Scientist: The target is the IrrE N-terminal-like domain-containing protein from Lactobacillus crispatus.

Target sequence: MLMVTKIINPNYKKAQDTAYRLVKSCSLLKGSTFPIDPTILINNKNNMALNTYSRLATCTGCSIEDVERTTGSNDGTTFFDPRSEKYVVAYNDMVVSASRKRFTIAHELGHIYLGHLIDKDTPNNVYKVQEKEANYFAKRFLVPLPFFETVK

Starting binder sequence: SYLVKAVRIILEILKGILSEDDYKKVKSALKNLLKEKLGIDDDGDEVNDDGISAEFVETDHGATLTITYKDATYTITARKN

The two are predicted to dock like this:
Amino acid sequence: MLMVTKIINPNYKKAQDTAYRLVKSCSLLKGSTFPIDPTILINNKNNMALNTYSRLATCTGCSIEDVERTTGSNDGTTFFDPRSEKYVVAYNDMVVSASRKRFTIAHELGHIYLGHLIDKDTPNNVYKVQEKEANYFAKRFLVPLPFFETVK
Amino acid sequence: SYLVKAVRIILEILKGILSEDDYKKVKSALKNLLKEKLGIDDDGDEVNDDGISAEFVETDHGATLTITYKDATYTITARKN
């Protein structure tokens, strides 16, 4: 049986609903300004850790370029351990743009909460869909429109 | 070598999420991987060949570290942005 690549579409409703539930279920809205700071969520979860490329480079005696090459990303990556069910988000803190760094971290949270890290091997068509979902999650998490509209 | 640097960086990342016991197993497996890939005989006292094997596979979209120990498989995944 020759496998035909199955066309799958991004589930933007799931990505949006997941983002809104997280914003609502956490203290992220209390005294919040927009865009929401995604590091607050990570730092409050016992199953997540946050690391920076500069700390990784310093601790290992390596360069930022070595970290970028190892992770395969100039911006950030996420590691998942299914045994402990824990995640590490590592992001490039040397990126100058604060908005780009915020988006990168929120994008990785999208992968975590949308379950994109469970499968060991991600075909290219699935990967592309998951990137779109994580991007949409990030947009709705950072500026959650229903809560933005209710702000006085 | 770059592979040595990559192993150091991966171990530092995983230190924050692995149990102490799992970290020791992963560290041992990655040391064995270094011997396999670089031809380096690691005569350190840490290498226990109790049925531990490791496979590190980089892909276009991420990486997978698979460790096999006593018929159990342990997989850590990383995802490119």

Every structure and effect we discuss is computed by a prediction model rather than measured.

What does I17L do, in the binder's first helix?

Colleague: Predicted binding stays about the same. Ile17 rests against the target's Asp81, Lys86, Tyr87 and Val88. Leucine keeps those contacts and adds Phe79 and Phe80, but loses a backbone hydrogen bond to the target's Ser84. The two similarly sized hydrophobic side chains seem interchangeable here, and the starting sequence remains the working design.

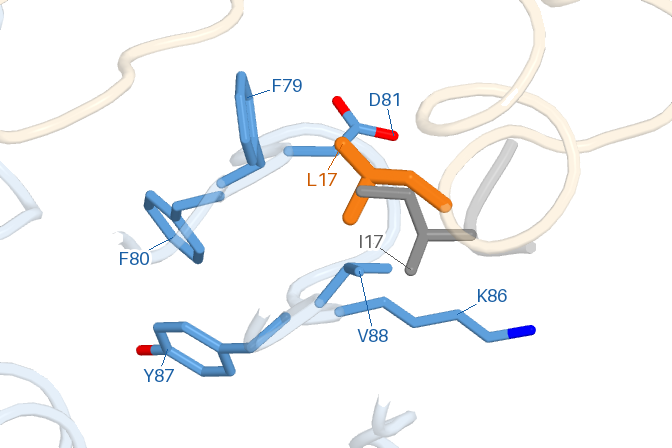
I17L beside the target's Phe79, Asp81, Tyr87 and Val88, with the old side chain gray, the new one orange and target residues blue. Each close-up shows one of several predicted models, with close polar atoms joined by dashes; a bond that most other predictions lack is treated as absent in the text.

Scientist: What about R79A, in the binder's third strand?

Colleague: That is predicted to diminish binding sharply, and the mutant has no reliable docked structure. Arg79 forms a salt bridge with the target's Glu131, hydrogen bonds to His111 and Gln130, and lies against Leu117 and Tyr127. Its backbone also bonds to the target's Thr77 and Thr78. Alanine could make those backbone bonds, so the loss probably reflects the missing long, charged side chain. Arginine stays.

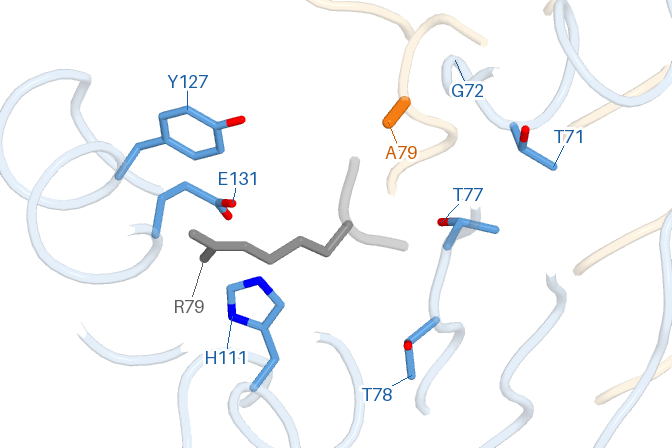
R79A laid onto the earlier design's pose, with the target's His111, Tyr127 and Glu131.

Scientist: And A72E, earlier in that strand?

Colleague: It is predicted to boost binding, and it enters the working design. Neither alanine nor glutamate touches the target consistently, so direct contacts don't explain the gain. Elsewhere, the binder's Tyr74 now meets the target's Pro82, and the binder's Lys25 comes near the like-charged Arg83. An added negative charge may suit the surroundings of that target arginine.

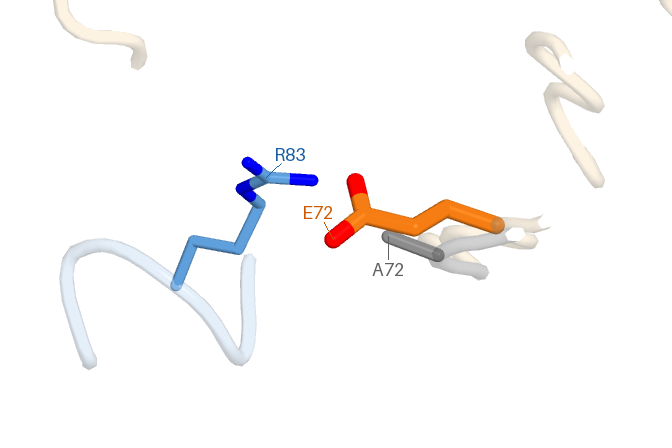
Close-up of A72E with the target's Arg83.

Scientist: How does I13Y fare, in the first helix?

Colleague: Predicted binding falls steeply, with no dependable placement of the binder. Ile13 sits against a hydrophobic patch formed by the target's Leu56, Phe79 and Val88. Tyrosine brings a large rigid ring and a polar hydroxyl, which probably cannot fit where the compact isoleucine does. We keep Ile13.

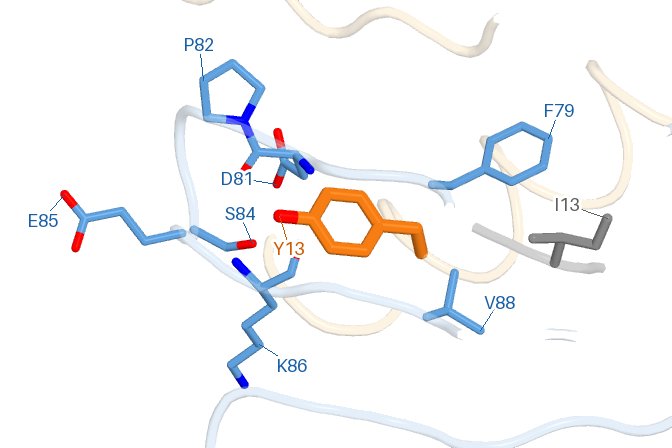
I13Y superimposed on the earlier design's pose, with the target's Phe79, Asp81 and Val88.

Scientist: What happens with Y74F, in the third strand?

Colleague: The model predicts a boost to binding, so the working design becomes A72E/Y74F. Tyr74 hydrogen bonds to the target's Asp81 and touches Pro82 and Arg83. Phenylalanine, lacking the hydroxyl, keeps only the Arg83 contact. Meanwhile the binder's Glu72 gains a salt bridge with that arginine, and the binder's Asp22 stops packing against it. Perhaps the new charge pairing outweighs the lost hydrogen bond.

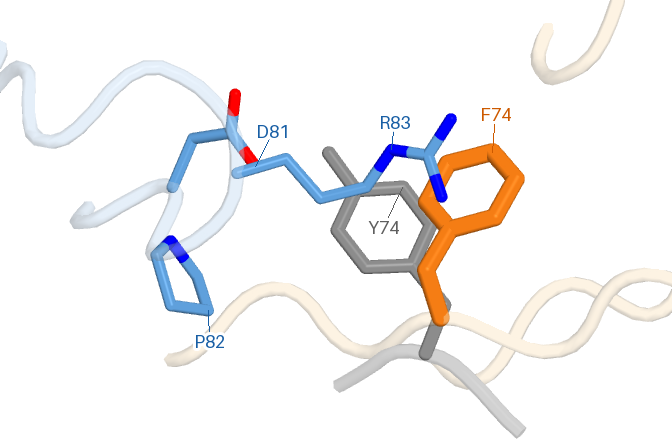
Y74F next to the target's Asp81, Pro82 and Arg83.

Scientist: What does I17L do on this background?

Colleague: Again it leaves predicted binding essentially unchanged. Leucine adds contacts with the target's Phe79, Phe80 and Asp81, and this time keeps the backbone bond to Ser84. However, the binder's Leu14 loses touch with the target's Phe79, and the binder's Thr77 and Arg79 each lose a hydrogen bond. The gains and losses may cancel, and Ile17 stays.

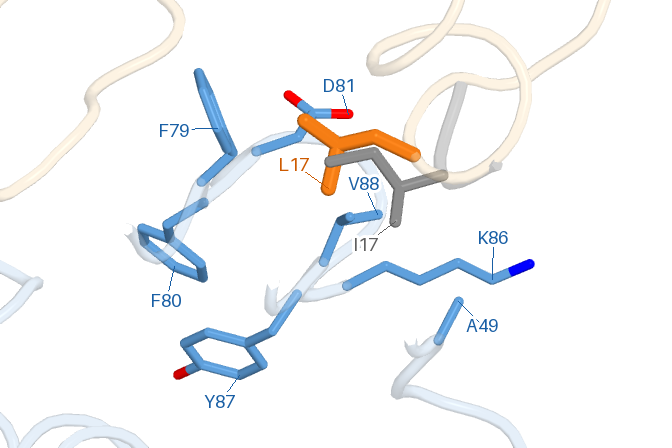
I17L among the target's Phe79, Phe80, Asp81, Lys86, Tyr87 and Val88.

Scientist: And K27R, in the second helix?

Colleague: No real change in binding is predicted. Neither side chain makes a lasting contact with the target, and the swap preserves the positive charge, so the interface has little reason to respond. The working design keeps lysine.

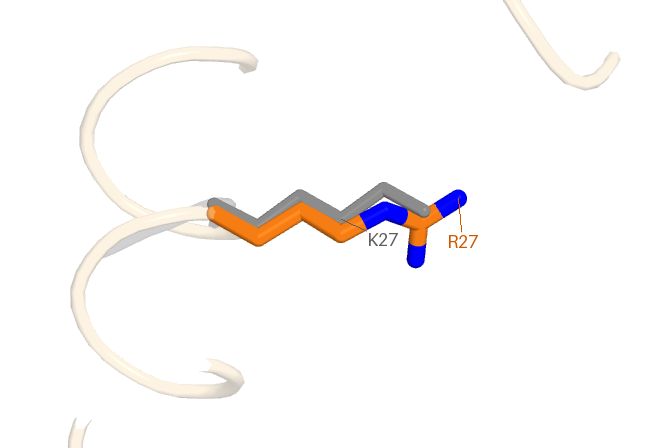
Close-up of K27R, with no target residue near enough to be drawn.

Scientist: What comes of I76T, in the third strand?

Colleague: It is predicted to diminish binding greatly, so it is set aside. Ile76 only grazes the target's Phe79, Phe80 and Asp81, and threonine does settle against Phe79. But next door, the binder's Thr77 loses its backbone pairing with the target's Phe80 and its hydrogen bond to Leu117. The binder's Leu14 also leaves Phe79, although the first helix gains contacts with the target's Asp66 and Thr70. A smaller, more polar residue may support the strand less well in its pairing position.

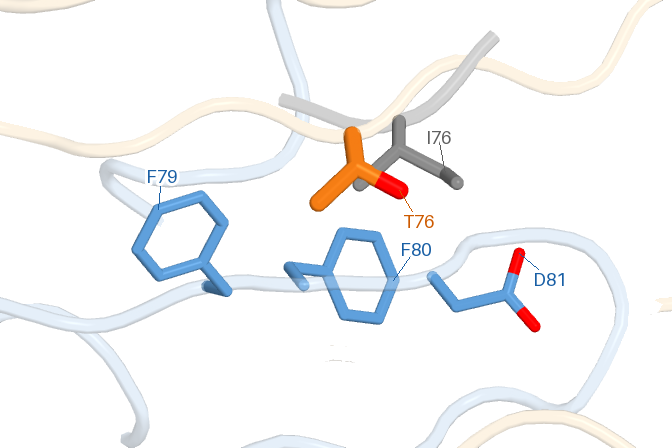
I76T alongside the target's Phe79, Phe80 and Asp81.

Scientist: How about G16D, in the first helix?

Colleague: Binding is expected to hold level. Gly16 just brushes the target's Ala49, whereas aspartate rests on Ala49 and Val88 and hydrogen bonds to Asn51. The binder's Ile17 also reaches the target's Phe80. There appears to be room for a side chain, but the cost of taking water away from a charged group may offset the new contacts. Glycine remains.

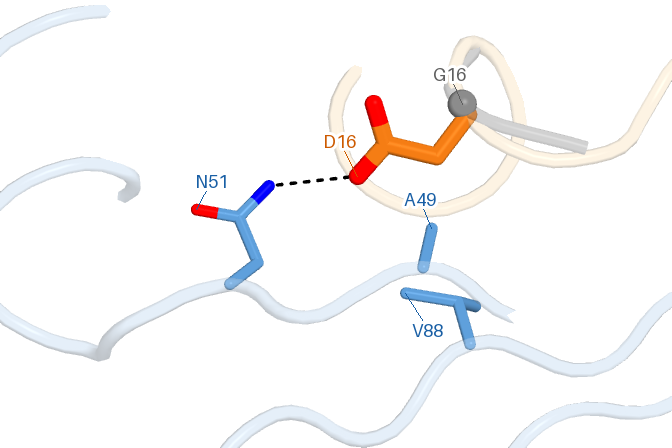
G16D with the target's Ala49, Asn51 and Val88.

Scientist: What does I76F give?

Colleague: The binding prediction hardly moves, and we keep isoleucine. Phenylalanine lies against the target's Asp81, and the binder's Lys5 gains packing on Asp66. The binder's Leu14 and Ile17 give up some contacts, but the backbone pairing with the target's Phe80 survives. Taken with the threonine mutant, this suggests that position 76 needs hydrophobic bulk more than one exact shape.

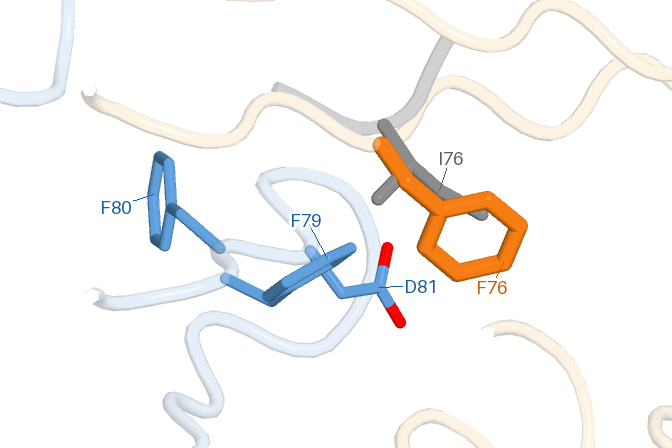
I76F near the target's Phe79, Phe80 and Asp81.

Scientist: And I17V?

Colleague: Predicted binding is much as before. Valine is one carbon smaller, yet it still reaches the target's Lys86, Tyr87 and Val88, keeps the backbone bond to Ser84 and adds Asp81. The binder's Thr77 loses its hydrogen bond to the target's Leu117. This site seems to accept several branched aliphatic residues, with no advantage in replacing isoleucine.

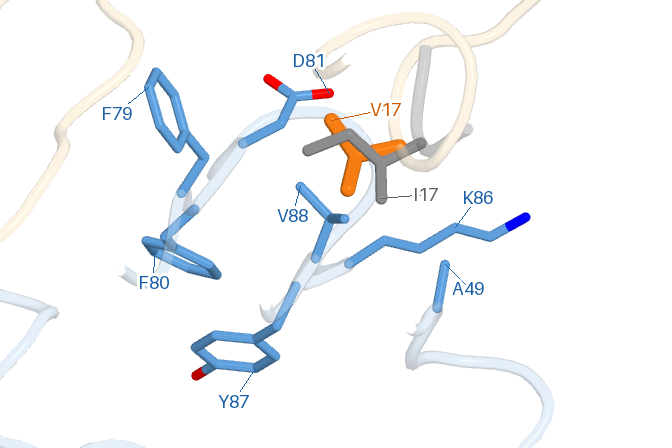
I17V beside the target's Asp81, Lys86, Tyr87 and Val88.

Scientist: What is the effect of A6T, near the start of the first helix?

Colleague: It is about neutral for predicted binding. Both residues only skim the target's Thr70. The binder's Tyr2 loses its hydrogen bonds to that threonine, while the binder's Lys5 gains packing against the target's Asp66. The end of the helix apparently can adjust at little cost. Ala6 is retained.

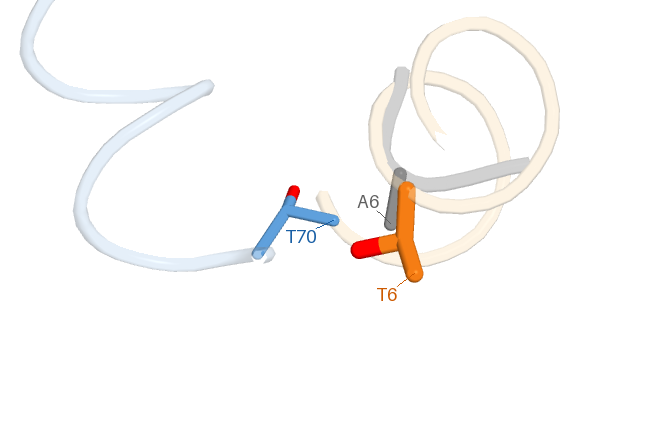
Close-up of A6T with the target's Thr70.

Scientist: What about I9H, one turn along?

Colleague: The model expects this to diminish binding severely, and it finds no convincing arrangement for the complex. Ile9 nestles among the target's Thr60, Cys62, Asp66, Val67 and Thr70. Histidine is flat and polar, with ring nitrogens that need hydrogen bond partners, so it is probably a poor match for a recess that suits an aliphatic group. Isoleucine stays.

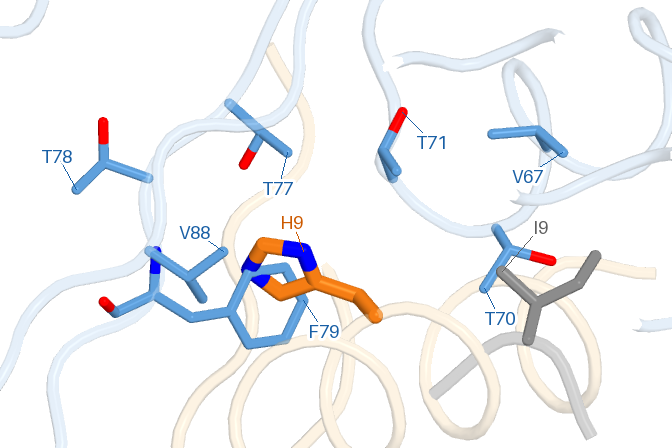
I9H laid onto the earlier design's pose, with the target's Val67, Thr70, Thr71 and Phe79.

Scientist: How does T77S do, in the binder's third strand?

Colleague: Little changes in predicted binding. The binder's Thr77 pairs through its backbone with the target's Phe80, hydrogen bonds to the backbone of Leu117 and touches Lys120. Serine keeps only the pairing with Phe80, which suggests that the main chain makes the important contribution here. The working design keeps threonine.

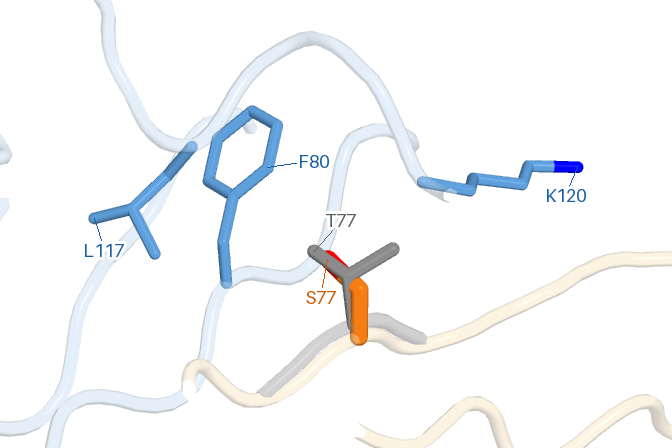
T77S with the target's Phe80, Leu117 and Lys120.

Scientist: And E12M, in the first helix?

Colleague: The mutant is predicted to bind about as well as the working design. Glu12 forms a salt bridge with the target's Arg55 and lies along Leu56, Cys59 and Thr60. Methionine gives up the salt bridge but preserves that packing, while the binder's Thr77 loses its bond to the target's Leu117. The charge seems dispensable when a long, flexible side chain covers the same surface. We stay with glutamate.

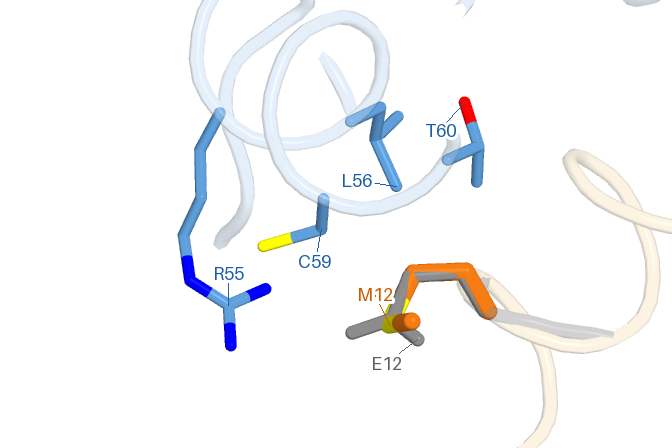
E12M against the target's Arg55, Leu56, Cys59 and Thr60.

Scientist: What does K80F do, in the binder's C-terminal tail?

Colleague: It is predicted to diminish binding, so lysine stays. Both residues make a backbone hydrogen bond to the target's Tyr127, and phenylalanine adds contacts with Thr71 and Gly72. Yet the binder's Glu72 loses its salt bridge with the target's Arg83, and the binder's Thr77 loses its bond to Leu117. Fitting the ring may nudge the strand out of place, though the contacts don't establish the cause.

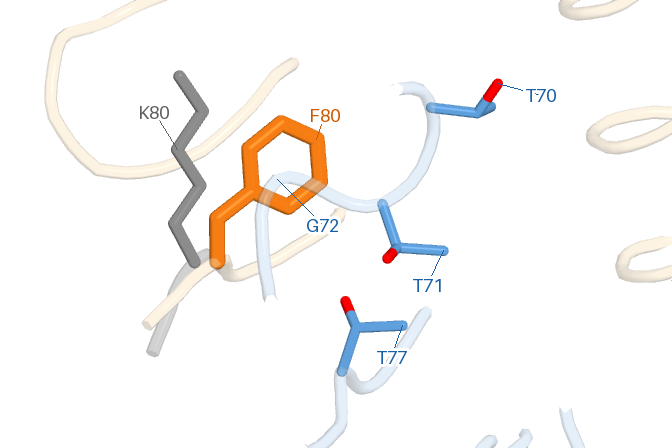
K80F near the target's Thr70, Thr71, Gly72 and Thr77.

Scientist: What happens with E12D?

Colleague: A large drop in binding is predicted, and the binder has no trustworthy position on the target. Aspartate keeps the charge but is one carbon shorter. It probably cannot cover the target's Leu56, Cys59 and Thr60 as glutamate and methionine do, and it is also less comfortable in a helix. Length and helical preference seem to count for more than charge, so Glu12 remains.

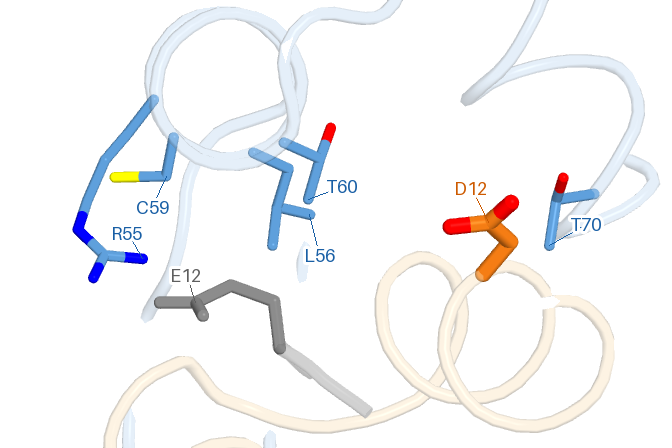
E12D superimposed on the earlier design's pose, with the target's Arg55, Leu56, Cys59 and Thr60.

Scientist: And I17W?

Colleague: That is predicted to diminish binding heavily, and it is not kept. Tryptophan still touches the target's Val88, but turns toward Met48 and Ala49, leaves Tyr87 and moves its backbone bond from Ser84 to Lys86. The binder's Leu14 parts from the target's Phe79, Glu72 from Arg83, and Thr77 from Leu117, with only Lys5 gaining a contact elsewhere. Since valine, leucine and isoleucine all fit, the double ring is probably too large.

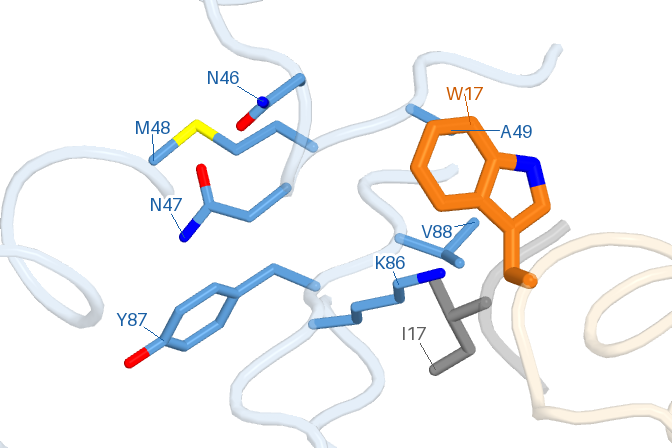
I17W among the target's Met48, Ala49, Lys86, Tyr87 and Val88.

Scientist: Which design comes out best overall?

Colleague: The one carrying A72E/Y74F. It is predicted to bind better than the starting design, and its interface is modelled with confidence.

Final binder sequence: SYLVKAVRIILEILKGILSEDDYKKVKSALKNLLKEKLGIDDDGDEVNDDGISAEFVETDHGATLTITYKDETFTITARKN

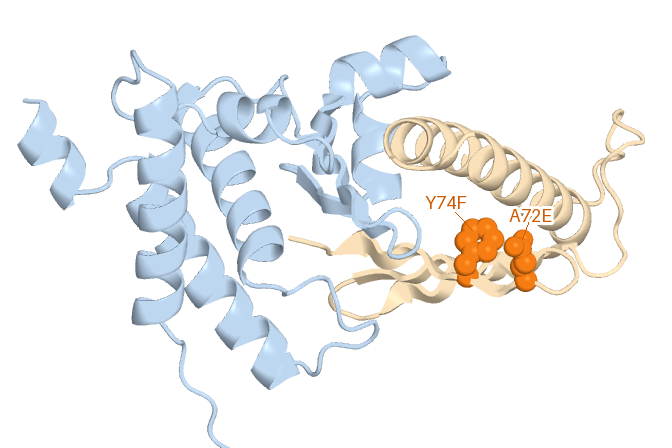
The whole final complex, with the target pale blue, the binder pale orange and the side chains changed by A72E/Y74F as orange spheres.

Scientist: So what does this target want from a binder?

Colleague: The predictions favor a helix and a strand working together. On the binder's helix, they favor compact hydrophobic residues: Ile9 by the target's Val67 and Thr70, Ile13 against Leu56 and Phe79, and isoleucine, leucine or valine at 17 beside Tyr87 and Val88. Binder position 12 suits a long side chain, glutamate or methionine, lying across the target's Leu56, Cys59 and Thr60.

On the binder's strand, they favor backbone pairing with the target's Thr78 and Phe80, a sizeable hydrophobic residue at 76, and Arg79 reaching the target's His111, Gln130 and Glu131. Near the target's Arg83, they prefer the binder's Glu72 and Phe74. Binder positions 6, 16, 27 and 77 tolerate the substitutions tried, without gain.

The changes to avoid in the binder are histidine at 9, tyrosine at 13, tryptophan at 17, shortened side chains such as aspartate at 12, threonine at 76 or alanine at 79, and, less severely, phenylalanine at 80.